# Tuning a minibinder against a DUF2786 protein

The starting design is a 72-residue minibinder, and its target is a DUF2786 domain-containing protein from unclassified Bacteroidota.

Target sequence: MSFSSPTPDLDKIRETLKKLAVLAKRGEENERQTALGLLQRILQKYNLSISDLKDTDLKEREFNFTSRDNLTILSQCIWSLNPDAQVSFDLGKNKVYVKLKSSEYIEIIEKFLYYYPLYEKEKMKLMLAFICKHGLTTITSDKCDNKENNMSNEEVKQVVLMMSGMEKGSFSTTRKMIERGKK

Starting binder: SIIFTMSKRGLQAKNAREYVKPTIKKAIKQLREDNEETEEDYEMLIEQFESFGVSEDELREIIDEVLDELDS

Here is the predicted structure of the unmutated complex.
Amino acid sequence: MSFSSPTPDLDKIRETLKKLAVLAKRGEENERQTALGLLQRILQKYNLSISDLKDTDLKEREFNFTSRDNLTILSQCIWSLNPDAQVSFDLGKNKVYVKLKSSEYIEIIEKFLYYYPLYEKEKMKLMLAFICKHGLTTITSDKCDNKENNMSNEEVKQVVLMMSGMEKGSFSTTRKMIERGKK
Amino acid sequence: SIIFTMSKRGLQAKNAREYVKPTIKKAIKQLREDNEETEEDYEMLIEQFESFGVSEDELREIIDEVLDELDS
Repeated sequence: MSFSSPTPDLDKIRETLKKLAVLAKRGEENERQTALGLLQRILQKYNLSISDLKDTDLKEREFNFTSRDNLTILSQCIWSLNPDAQVSFDLGKNKVYVKLKSSEYIEIIEKFLYYYPLYEKEKMKLMLAFICKHGLTTITSDKCDNKENNMSNEEVKQVVLMMSGMEKGSFSTTRKMIERGKK
Repeated sequence: SIIFTMSKRGLQAKNAREYVKPTIKKAIKQLREDNEETEEDYEMLIEQFESFGVSEDELREIIDEVLDELDS
């Protein structure tokens, strides 16, 4: 059996949360327990409280980041929704603060979780292409022998294509080679 | 601790320097008030703004201007 992961409709998720909250309070007992369980799961997934369901006004939201790449991709996810958003960066605590509605907060989380792994994969391909292009072979010559390397033929073609677009530099070691007595 | 606030529209404006400089000045003032001003903090600022698309040469000019203004 195949599944598809539906693209999230954040307005629909928010409406679903409101309906579940009503059912959890007013429904028949079996329906209440089912609604309460789903509500708790969704709130936990998005780190939301019940107060987020009652108020669509902007609230200050906090994100943690673990690297500069995290921070850069996250900030672009935020600004893709609202380029005027005033995002506060605390580089000392590795935190980002921004005022968002609950629907915006959920969408940014979903965008980041979607795009960041894709970015990491492309970054690794770029690093490999660079190493291969410039002949830094002490690292790259073993990659083709690594059985844990999960690159498909299509991914290898993508790396080769990246190499074709790179400029090849000319590093000179003439003086260092003479001084060190090696090639 | 370095804390600053920005928006993408300001960073992409034709006059982005006029947007970026006050932000950097505020960050440097905070570092000085906290007695935490280090070379690593300046490099962090440069790296972060460079990742947002501001050139390193422009950032170093802005920082030099801010330092001159704060030291006067």

All structures and binding effects here are computed predictions, not laboratory measurements.

The binder's first strand pairs with the target strand running from V87 to D90. The binder's first helix meets target W79 and the loop at P83 and D84, while its third helix lies against target R68, L71, T72, W79, F89 and L91. Each round mutates the baseline, meaning the best design so far.

## Round 1: F4→Y + Q48→S

Binder F4 pairs its backbone with target F89 and rests against F89 and L91. Binder Q48 hydrogen-bonds to target R68 and touches L71 and L91. Briefly, what do these mutations mean for binding?

Result: They are predicted to impair it, and the variant cannot be placed reliably. A hydroxyl and a short serine may suit this oily patch poorly, though their effects cannot be separated.

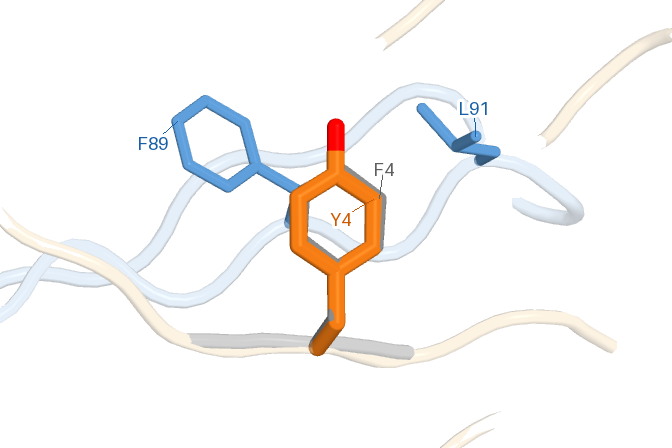
F4→Y beside target F89 and L91, with the old side chain gray, the new one orange and target residues blue. Dashes in these pictures mark polar contacts in a single prediction; some don't hold up in repeat predictions, and the text doesn't count them.

## Round 2: L11→A

Binder L11, in the first helix, leans on target W79. How does alanine here affect affinity?

Result: Predicted affinity decreases sharply, and no dependable binding arrangement emerges. Alanine is probably too short to cover the tryptophan ring.

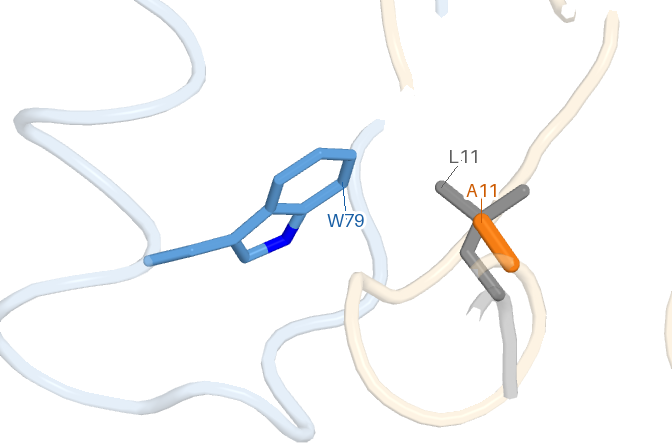
L11→A beside target W79.

## Round 3: S7→A + F52→M

Binder S7, in the loop after the strand, touches target D84. Binder F52 sits against target W79 and F89. What does this pair do to the strength of the complex?

Result: It greatly weakens the modelled complex, leaving the binder's position uncertain. Flexible methionine may replace an aromatic ring poorly, or the loop may need its hydroxyl.

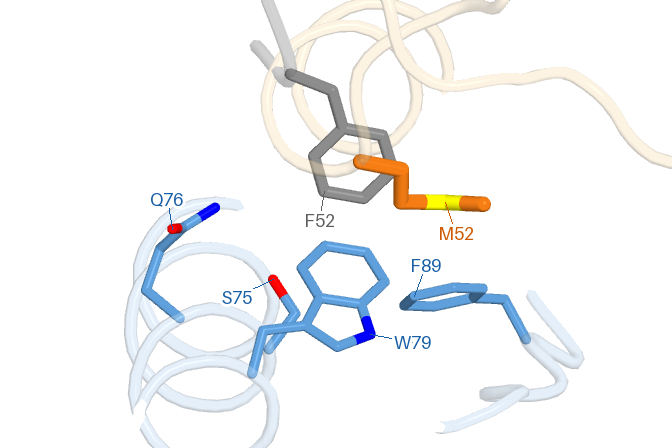
F52→M, laid onto the earlier design's pose, with target S75, Q76, W79 and F89.

## Round 4: R9→E + F52→L

Binder R9 forms a salt bridge with target D84 and a backbone hydrogen bond with P83, touching both. Binder F52 meets target W79 and F89. Would this variant bind better or worse than the baseline?

Result: Far worse, by prediction, with no trustworthy placement. Glutamate could repel D84, and leucine offers the aromatic residues less surface. Either could explain the drop.

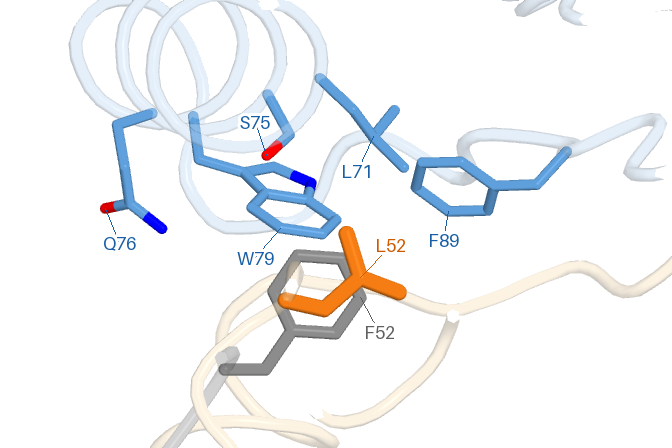
F52→L among target L71, S75, Q76, W79 and F89.

## Round 5: T5→H + K8→P

Binder T5 lies along target Q86, V87 and S88, hydrogen-bonding to S88. Binder K8 hydrogen-bonds to target Q76 and the P83 backbone, and rests against W79 and P83. In short, how does binding respond?

Result: Predicted binding is badly impaired, and the docking is unresolved. Proline has no backbone NH to donate and cannot reach as lysine does. Histidine may also crowd the strand.

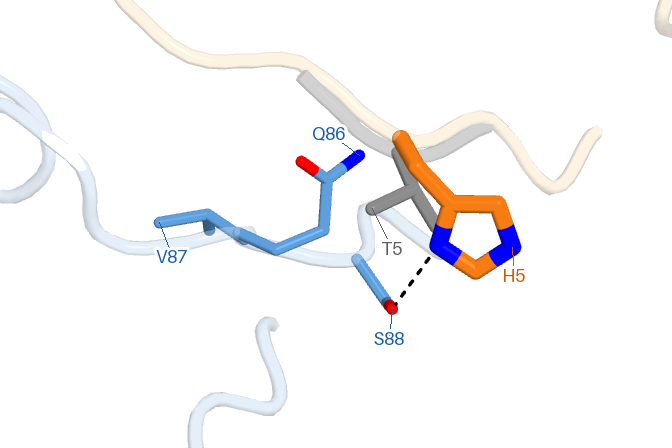
T5→H beside target Q86, V87 and S88.

## Round 6: L11→P

Binder L11 covers part of target W79. What is the effect of proline on affinity?

Result: Computed affinity decreases steeply, without a credible bound structure. Like alanine, proline probably leaves W79 poorly covered, and it may also distort the helix.

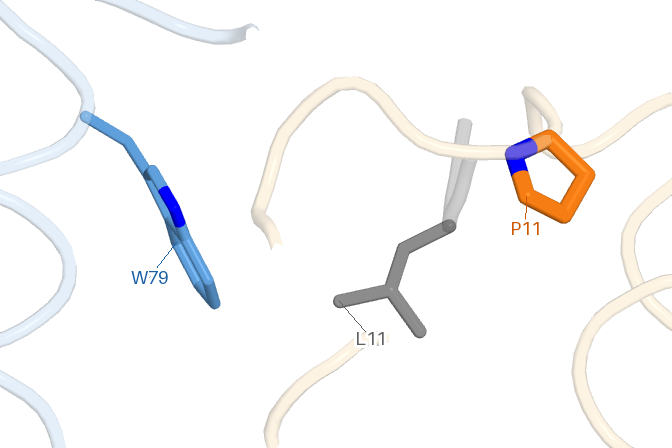
L11→P, laid onto the earlier design's pose, beside target W79.

## Round 7: F4→L + S7→W

Binder F4 contacts target F89 and L91, and binder S7 sits by target D84. What happens to the strength of the complex?

Result: It is predicted to weaken greatly, and the binder finds no convincing position. Tryptophan may be too bulky for this turn, although leucine could contribute.

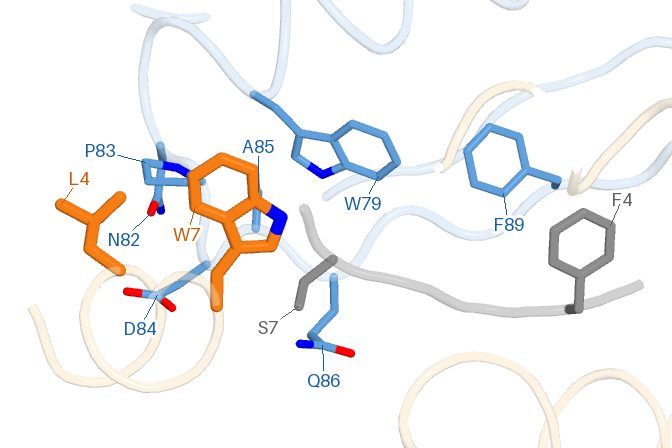
F4→L + S7→W, laid onto the earlier design's pose, near target W79, N82 through Q86, and F89.

## Round 8: K8→F + Q48→D

Binder K8 reaches target Q76, W79 and P83, while binder Q48 reaches target R68, L71 and L91. For someone ordering this variant, is it better or worse than the baseline?

Result: Worse; expected binding drops, and the bound arrangement is unclear. Phenylalanine cannot make lysine's bond to Q76, and aspartate brings charge close to leucines. Both are plausible costs.

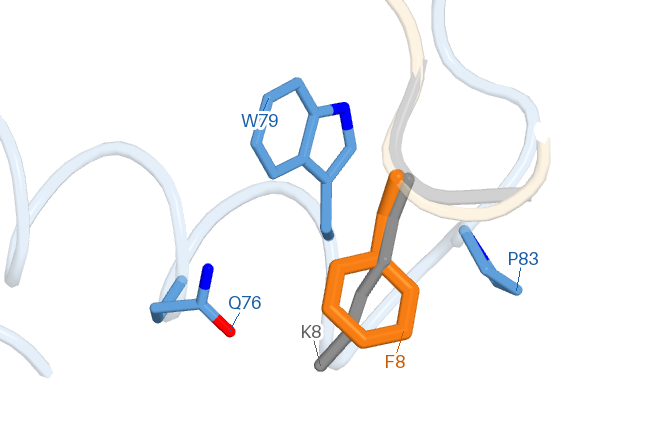
K8→F beside target Q76, W79 and P83.

## Round 9: T5→S

Binder T5 touches target Q86, V87 and S88 and hydrogen-bonds to S88. Briefly, what does serine mean for binding?

Result: No real effect is predicted, so the baseline stays. S5 keeps the S88 hydrogen bond but loses the packing, and binder M44 loses its backbone bond to target R68. The hydroxyl seems to matter more than threonine's methyl group.

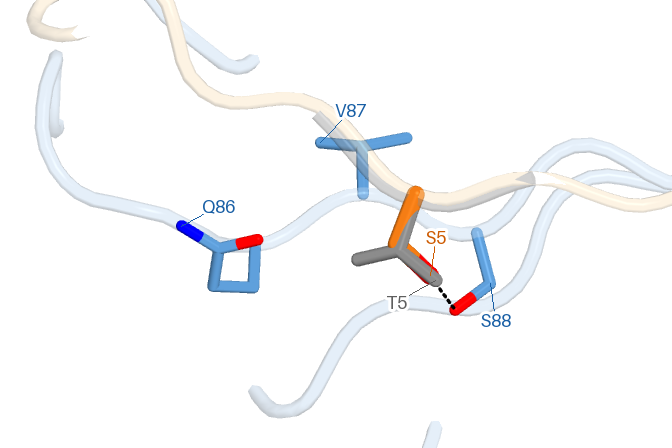
T5→S beside target Q86, V87 and S88.

## Round 10: M6→H + S7→T

Binder M6 nestles against target W79 and F89 and pairs its backbone with V87. Binder S7 touches target D84. How does affinity change?

Result: Predicted affinity decreases markedly, and the complex cannot be modelled with confidence. Polar histidine may fit badly between the aromatic rings, but this round alone cannot assign blame.

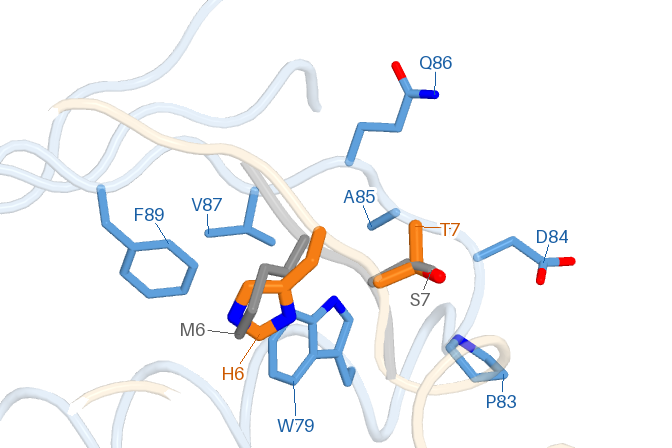
M6→H + S7→T near target W79, P83 through V87, and F89.

## Round 11: F4→I + S7→T

Binder F4 lies against target F89 and L91, with a backbone bond to F89. Binder S7 meets target D84. What do these mutations do to the strength of the complex?

Result: They strengthen the modelled complex and become part of the baseline. I4 keeps the backbone bond with less side-chain packing, and T7 touches target Q86 as well as D84. Binder S51 gains contact with target R68, while binder T5, R9 and M44 ease away from target V87, P83 and R68, respectively.

Isoleucine favors strands and may steady the pairing, though neither mutation is tested alone. Since T7 is acceptable here, histidine looks the likelier problem in round 10.

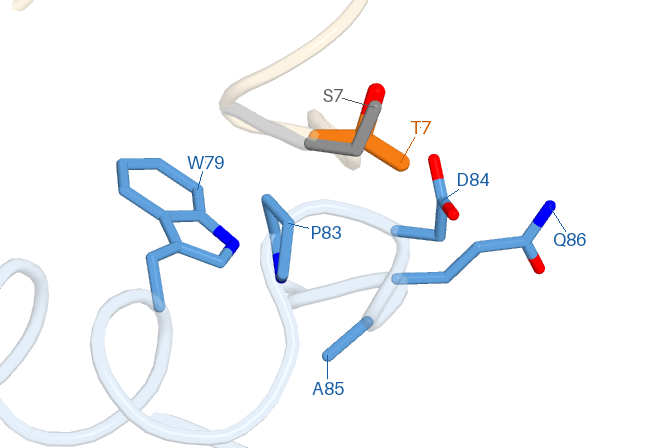
S7→T near target W79 and P83 through Q86.

## Round 12: M6→L + E50→M

Binder M6 contacts target W79, F89 and the V87 backbone. Binder E50, in the third helix, has no lasting contact with the target. Would this variant bind better or worse than the baseline?

Result: Better; predicted binding improves, and both mutations carry forward. L6 keeps the same partners, and M50 stays clear of the target, so the contacts do not explain the gain. Leucine's lower flexibility could help, as could an effect of M50 on the binder's fold.

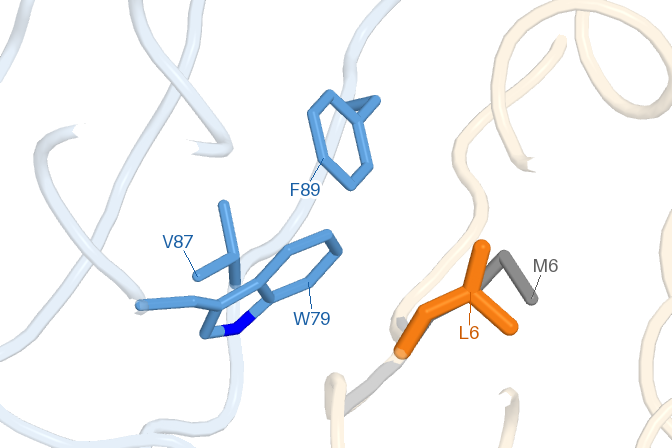
M6→L beside target W79, V87 and F89.

## Round 13: Q48→F

Binder Q48 hydrogen-bonds to target R68 and lies against L71 and L91. In brief, what does phenylalanine mean for binding?

Result: It improves predicted binding and joins the baseline. F48 gives up the R68 bond, keeps L71 and L91, and adds target F89. Binder F52 now also reaches target L71 and S75, while binder I4 loses some contact with F89. Filling this hydrophobic patch seems worth more than the hydrogen bond, consistent with the poorer variants carrying serine or aspartate here.

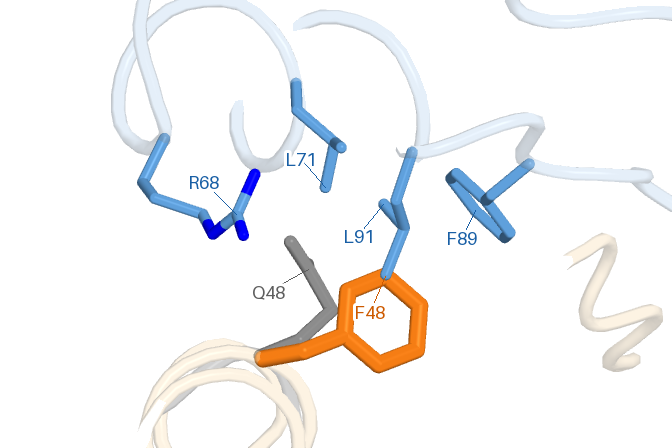
Q48→F among target R68, L71, F89 and L91.

## Round 14: T38→S + S51→A

Binder T38 sits in a loop with no consistent target contact, and binder S51 now only grazes target R68 and T72. What is the effect on affinity?

Result: There is no discernible change in predicted affinity, and the baseline stands. S38 remains off the interface, and A51 just brushes T72. Both positions appear peripheral.

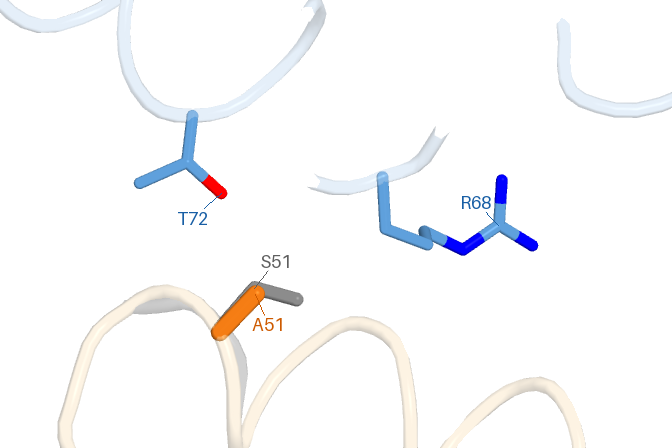
S51→A beside target R68 and T72.

## Round 15: I2→V + L6→I

Binder I2 makes a backbone hydrogen bond with target L91. Binder L6 fits against target W79 and F89 and pairs with V87. What does this pair do to the strength of the complex?

Result: Nothing notable is predicted, so neither mutation is kept. V2 has only glancing contact with target F89, D90 and L91, while I6 retains leucine's contacts. Position 6 seems to accept several aliphatic shapes.

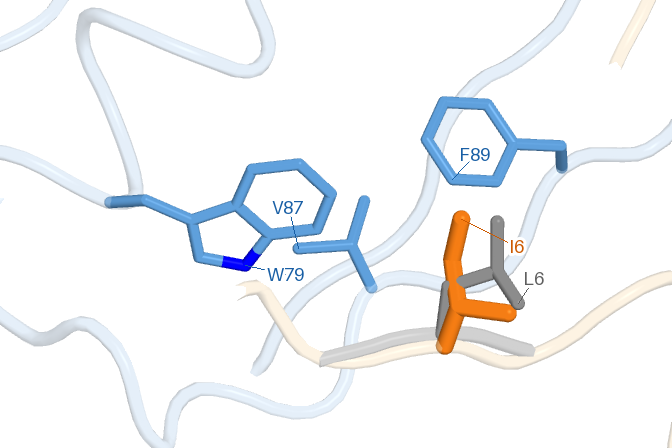
L6→I beside target W79, V87 and F89.

## Round 16: K8→R + L11→E

Binder K8 bonds to target Q76 and the P83 backbone and touches W79 and P83. Binder L11 also rests on W79. Does the variant bind better or worse than the baseline?

Result: Far worse; computed binding drops heavily. R8 preserves lysine's contacts and binder I2 gains contact with target L91, but E11 no longer holds against W79. Uncovering that ring is the likelier cause, in keeping with rounds 2 and 6.

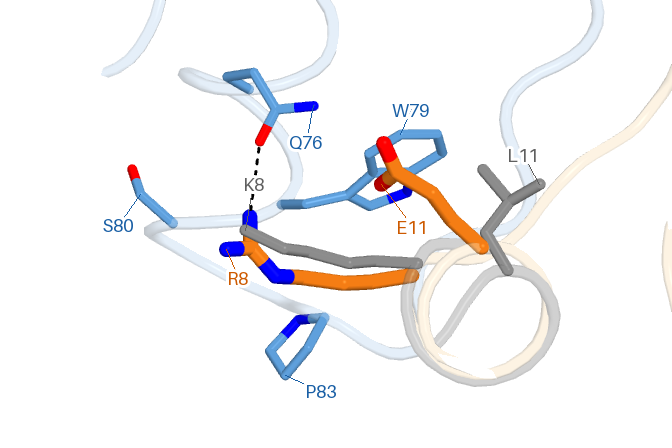
K8→R + L11→E near target Q76, W79, S80 and P83.

## Round 17: I4→F + K8→R

Binder I4 pairs its backbone with target F89, and binder K8 engages target Q76, W79 and P83. Briefly, how does binding respond?

Result: The pair is predicted to impair it. The restored F4 meets target F89 and L91 again, but R8 misses the Q76 bond and binder F52 loses target L71. F4 may compete with binder F48 for the same patch, though arginine could share the blame.

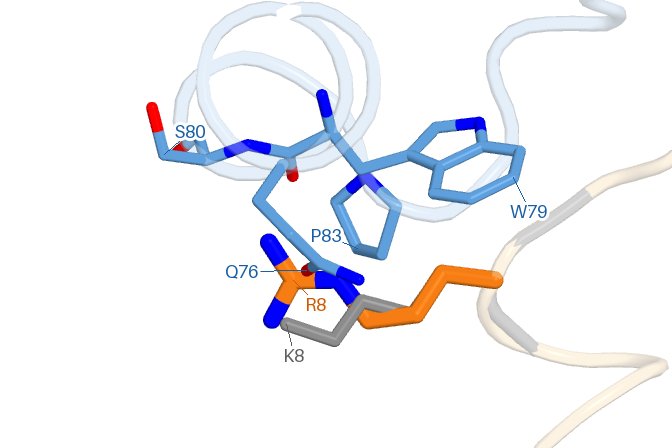
K8→R near target Q76, W79, S80 and P83.

## The best design

The best design comes from round 13 and carries F4→I + M6→L + S7→T + Q48→F + E50→M. It is predicted to bind far better than the starting design, with a confidently modelled interface.

Final binder: SIIITLTKRGLQAKNAREYVKPTIKKAIKQLREDNEETEEDYEMLIEFFMSFGVSEDELREIIDEVLDELDS

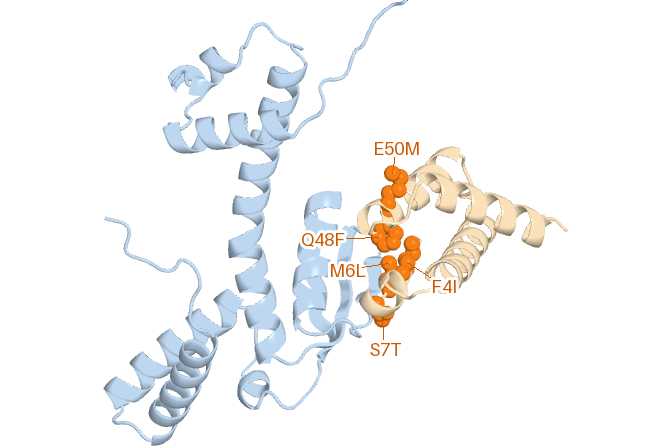
The whole final complex, with the target pale blue, the binder pale orange and side chains that differ from the start as orange spheres.

## What does this target want from a binder?

The predictions favor a strand that pairs with target V87, F89 and L91, backed by hydrophobic cover for target L71, W79, F89 and L91. The preferred binder has isoleucine at 4, leucine or isoleucine at 6, leucine at 11, and phenylalanine at 48 and 52. The clearest evidence concerns positions 11 and 48, both mutated alone.

Around that core, the predictions favor a small hydroxyl side chain at binder position 5 for target S88, threonine at 7 beside D84 and Q86, lysine at 8 for Q76, and arginine at 9 for D84. Binder positions 2, 38 and 51 tolerate the small changes tried.

They argue against shortening or charging binder position 11, and against proline in the first helix. Less certainly, because these mutations come in pairs, they disfavor histidine at 5 or 6, tryptophan at 7, an acid at 9, short polar residues at 48, and losing the ring at 52.